The target is a bacterial GH16 domain-containing protein.

Target sequence: MKYLFIPLFFFLFFSCAFENPKELSDNLVWEDNFKGSSLDTNFWNIYVGNGCPELCGFGNHELQYYKSDSSNLVVKNGHLIITALYDSISKLFSSAKITTNHKIDFKNGYLEVVAKLPNAVGTWPAIWLLPSLDRNLNWPLDGEIDIMENVGYDSCKILGTIHTKAYNHTINTQKSDSIVISTAHQDFHTYSLNWTDSILEWYVDFNLYNSLKRKSTDREEQWPFNKPFHLIINQAVGGDWGGRKGVDTTSFPQSLIIKRVKLYNKKPY

Starting binder sequence: MYGMGPKAAAKFAVEVFVEIVRKKHPEFSDEKVNQLVEEHAEELLEFLQLNGYDVDEEILQKAIEKVRKQ

All structures and binding outcomes here are model predictions, not measurements.

## Variant 1

Q: What does F12E do in the binder's first helix?

A: It is computed to be unfavorable. F12 rests against target P140, K165, N168, T170 and I171, and with glutamate the model finds no reliable binding arrangement. A charged group probably suits this partly nonpolar patch poorly.

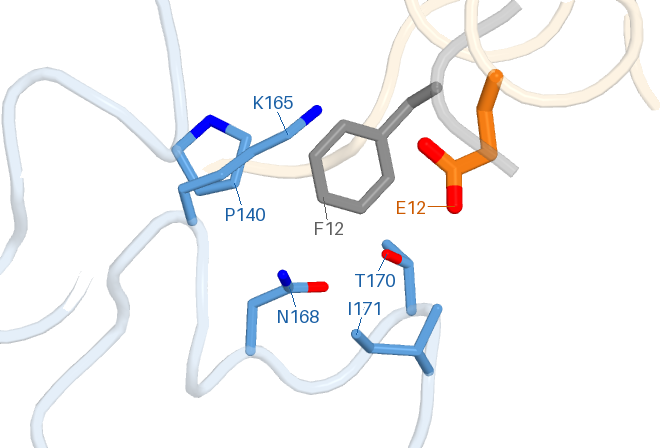
F12E (old side chain gray, new orange) is shown beside target P140, K165 and I171 (blue). Dashes in these pictures mark polar contacts in a single prediction; the text goes by what most predictions agree on, which may be fewer bonds.

## Variant 2

Q: How does N51K, in the second helix, fare?

A: It is superior by the score and enters the parent sequence. N51 only grazes target H169 and T170. The longer lysine lies against T170 and N172 and hydrogen-bonds to N172 and the H169 backbone, plausibly explaining the gain.

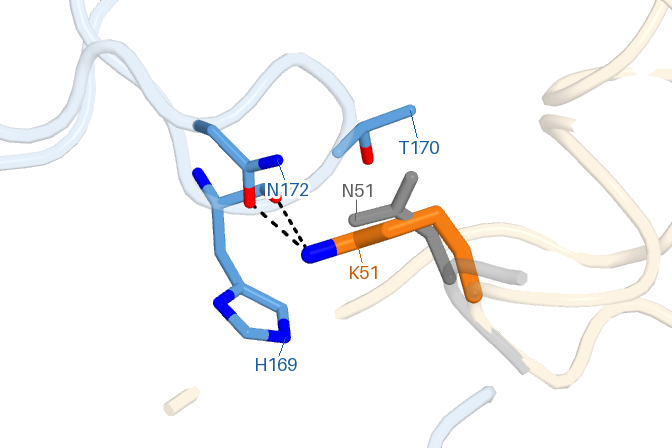
N51K is shown with target H169, T170 and N172.

## Variant 3

Q: What follows from Y2M, G5Y and D54F together?

A: Binding becomes far less likely, by the model, and no dependable complex emerges. The changes remove the Y2 ring from target L55, W128, L137 and W139, add bulk near L55, and take away the group that hydrogen-bonds to target H61. Any could be responsible.

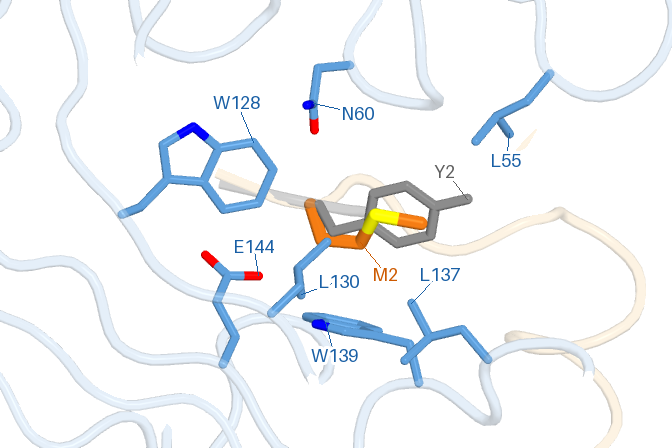
Y2M is shown with target L55, W128, L137 and W139.

## Variant 4

Q: How do M1Y, G52R and Y53T compare with the parent sequence?

A: The combination is inferior by the score. Y1 adds packing against target N60 and W241, but neither R52 nor T53 holds a steady contact. Y53's hydrogen bond and packing with target T170 disappear, as does binder K51's bond to the H169 backbone.

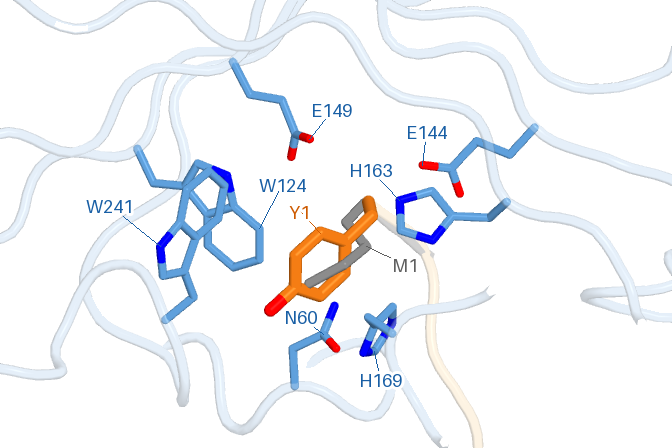
M1Y is shown with target N60, W124 and W241.

## Variant 5

Q: What about M1Y alone?

A: It is computed to be favorable and is kept. Tyrosine preserves methionine's backbone hydrogen bonds to target N60 and E149 and its packing on W124, H163 and H169, while adding packing on N60 and W241. A ring seems to fill this aromatic site better. Variant 4's setback therefore points to G52R, Y53T or both.

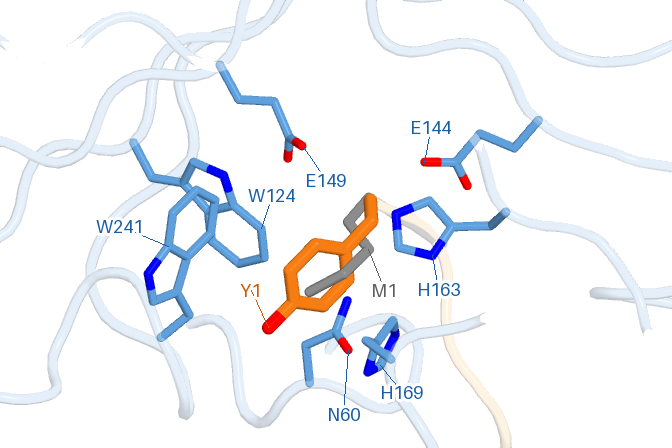
M1Y is shown with target W124, H163, H169 and W241.

## Variant 6

Q: What happens with F12L, K24E and G52A?

A: The model rates this variant less likely to bind. The smaller L12 loses target N168 and I171, E24 makes no steady contact, and A52 only brushes H61 and D240. Binder E15 gains a salt bridge to target K165, but binder D54 loses its hydrogen bond to H61.

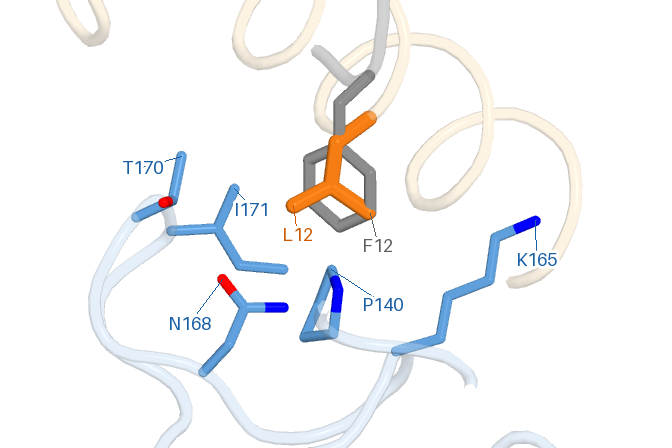
F12L is shown with target P140, N168 and I171.

## Variant 7

Q: And F12L with F47L and K51N?

A: This set is superior by the score and becomes the parent sequence. L12 gives up target I171, while L47 keeps it but leaves T170. The restored N51 hydrogen-bonds to N172 and the backbones of H169 and T170. Binder E15 replaces E19 as target K165's salt-bridge partner. The smaller side chains may fit better together, but none can be credited individually.

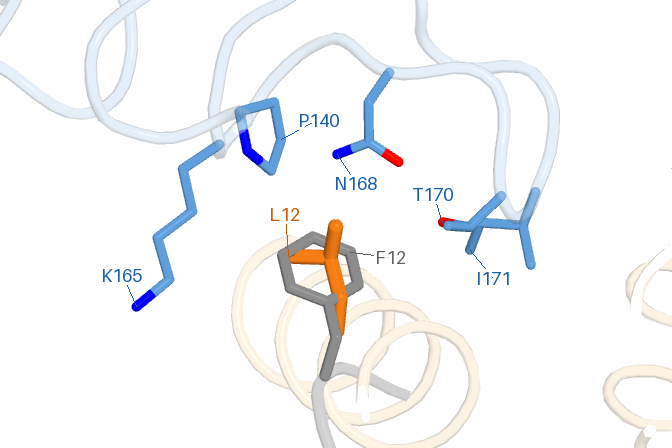
F12L is shown with target P140, K165 and T170.

## Variant 8

Q: Where do Y1F, M4F and V16I lead?

A: They are computed to be strongly unfavorable, leaving the binder's placement uncertain. Position 1 loses its hydroxyl, while bulkier side chains replace M4, beside target W139, and V16, beside I171 and T173. Lost polarity or crowding could be the cause.

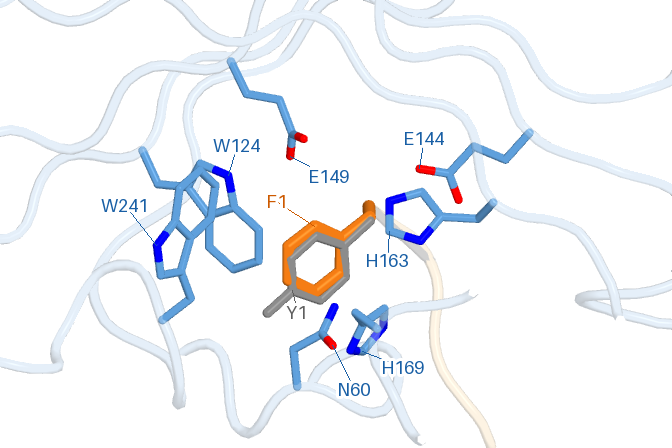
Y1F is shown with target W124, E149 and H163.

## Variant 9

Q: What is the effect of Y2P, in the binder's N-terminal loop?

A: By the score, it is far inferior. Proline keeps only target W139, losing L55, W128, L137 and the backbone hydrogen bond to E144. Binder Y1 also loses its bond to E149. Proline lacks both an aromatic ring and a backbone NH, which probably unsettles the loop.

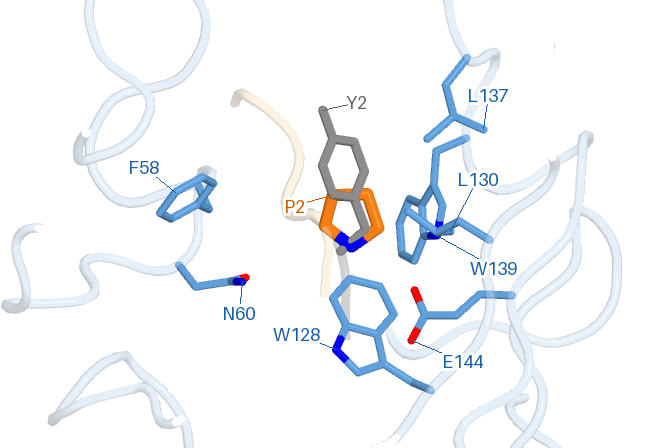
Y2P is shown with target W128, W139 and E144.

## Variant 10

Q: How does the binder fare with K24E, Q35E and G52A?

A: It is more likely to bind, by the model, and all three changes carry forward. A52 packs against target D240, which glycine only skimmed, and binder E19 regains its salt bridge to K165. Positions 24 and 35 have no steady target contact before or after. K24E and G52A also appear in variant 6, so their value may depend on the surrounding sequence.

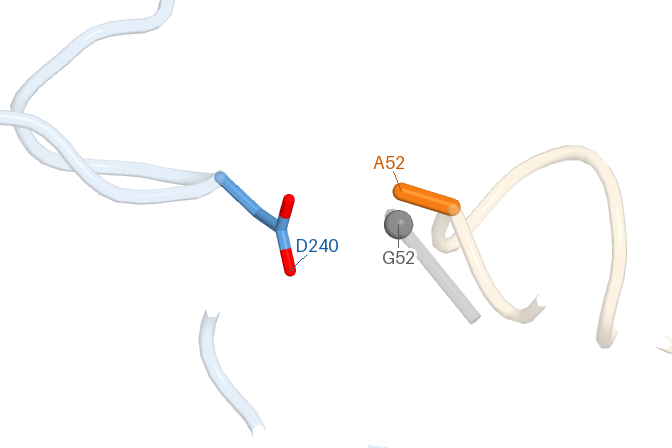
G52A is shown with target D240.

## Variant 11

Q: What does G3F do?

A: It is computed to be highly unfavorable, with no credible complex. G3 forms a backbone-to-backbone hydrogen bond with target F58, and such a close approach probably leaves no room for a ring.

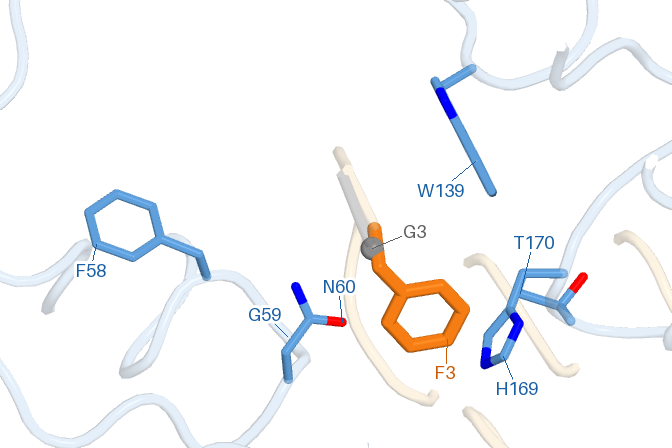
G3F is shown with target F58, G59 and N60.

## Variant 12

Q: How does L12M compare?

A: It is markedly inferior by the score. Methionine keeps target T170 but trades P140 and K165 for N168 and I171. Both phenylalanine and leucine reach P140 and K165, suggesting that this placement matters beyond being nonpolar.

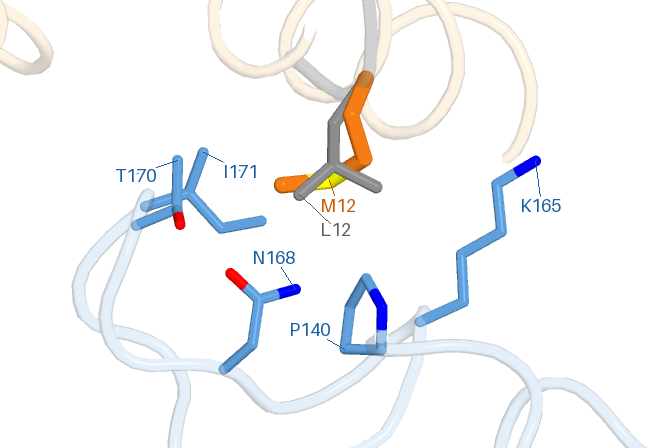
L12M is shown with target P140, K165, N168 and I171.

## Variant 13

Q: What comes of Y1D?

A: The model finds binding much less likely and cannot place the binder reliably. Aspartate is too short to replace tyrosine's packing on target W124, H163, H169 and W241, and nearby E144, D146 and E149 probably repel it.

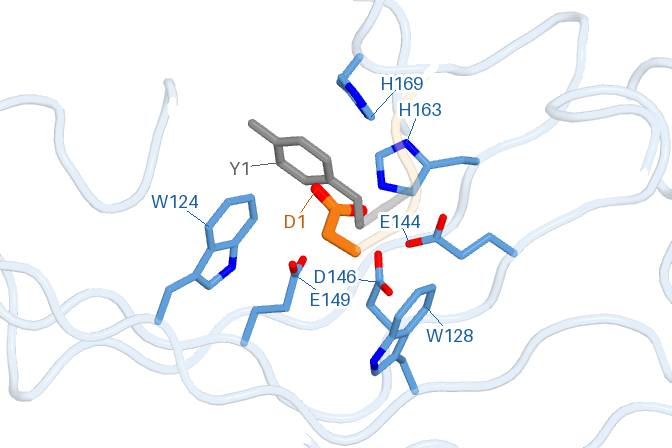
Y1D is shown with target E144, D146 and E149.

## Variant 14

Q: What about Y2I, L12Q and Y53E?

A: Together they are computed to be very unfavorable, and no convincing complex forms. They remove the rings beside target W128 and T170 and put a polar group in leucine's place by P140. Their separate costs are unknown.

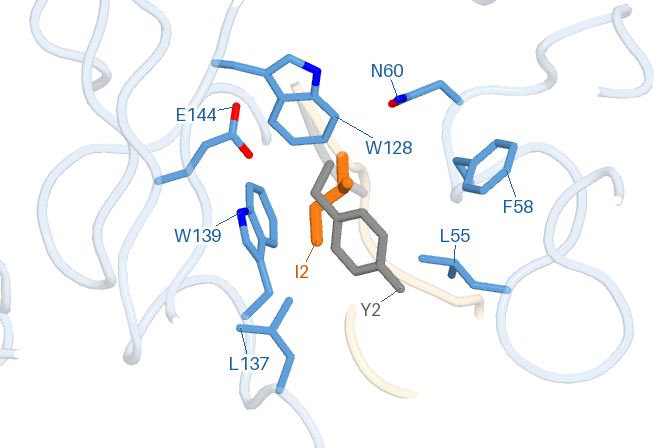
Y2I is shown with target L55, W128 and W139.

## Variant 15

Q: How do Y1H, E15V and N51S fare?

A: This variant is far inferior by the score, with no settled binding position. The ring at position 1 shrinks, valine cannot form a salt bridge with target K165, and serine may be too short for N51's bonds to T170 and N172.

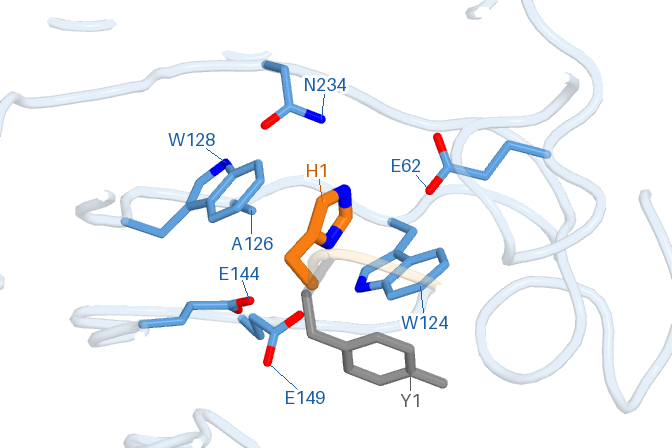
Y1H is shown with target W124, W128 and E149.

## Variant 16

Q: What results from Y2I, M4N and N51T?

A: Binding is far less likely, by the model. I2 loses target L137 but keeps tyrosine's other contacts, N4 still meets W139, and T51 bonds to the T170 backbone but not N172. These modest losses do not fully explain so large a drop.

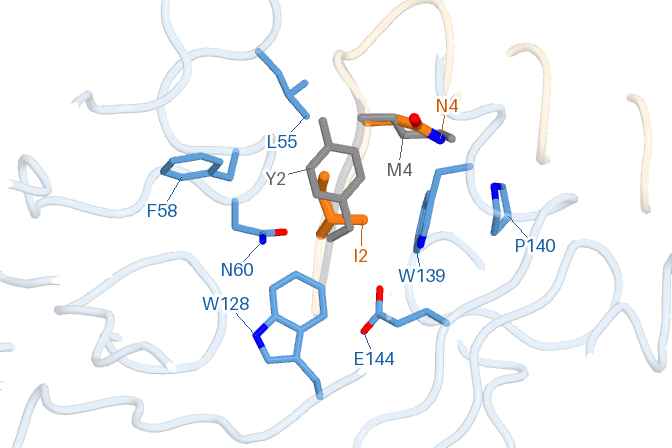
Y2I and M4N are shown with target L55, W128 and W139.

## Variant 17

Q: What happens with G3R, A52G and Y53E?

A: The set is computed to be strongly unfavorable, yielding no trustworthy complex. Arginine may crowd the approach to target F58, while the other changes remove the methyl against D240 and the ring against T170.

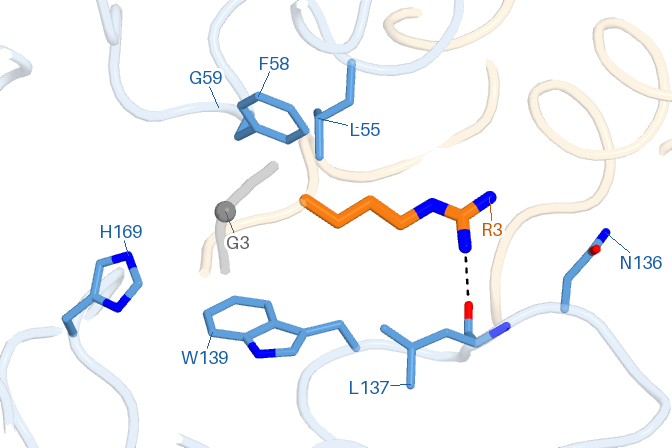
G3R is shown with target F58, G59 and W139.

## The overall best

Variant 10 is the best design, far superior to the start by the score and with a confidently predicted interface. It carries M1Y, F12L, K24E, Q35E, F47L and G52A.

Final binder sequence: YYGMGPKAAAKLAVEVFVEIVRKEHPEFSDEKVNELVEEHAEELLELLQLNAYDVDEEILQKAIEKVRKQ

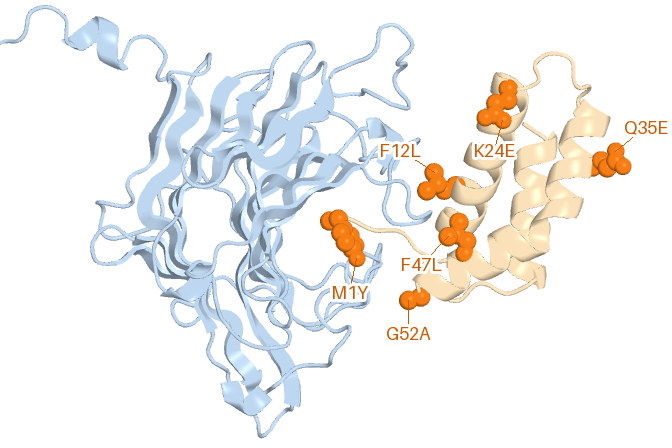
The final complex shows the target in pale blue, the binder in pale orange and the changed side chains as orange spheres.

## What this target wants

The predictions favor a binder that begins with two tyrosines and a glycine. Y1 packs among target W124, H163, H169 and W241, and Y2 against L55, W128, L137 and W139. G3 lets the backbone meet target F58, and M4 adds contact with W139.

On the helices, they favor leucine at 12, against target P140, K165 and T170, with nonpolar V16 and L47 covering I171. Binder E15 and E19 pair with target K165, although E19 also lies near the like-charged E221. Position 51 suits a side chain that hydrogen-bonds to target N172, as asparagine and lysine can. In the following loop, A52 meets target D240 and Y53 holds T170.

The clearest changes to avoid, each computed to be unfavorable on its own, are aspartate at 1, proline at 2, phenylalanine at 3, and glutamate or methionine at 12. Replacing Y53 also looks risky, though it is only tested alongside other changes.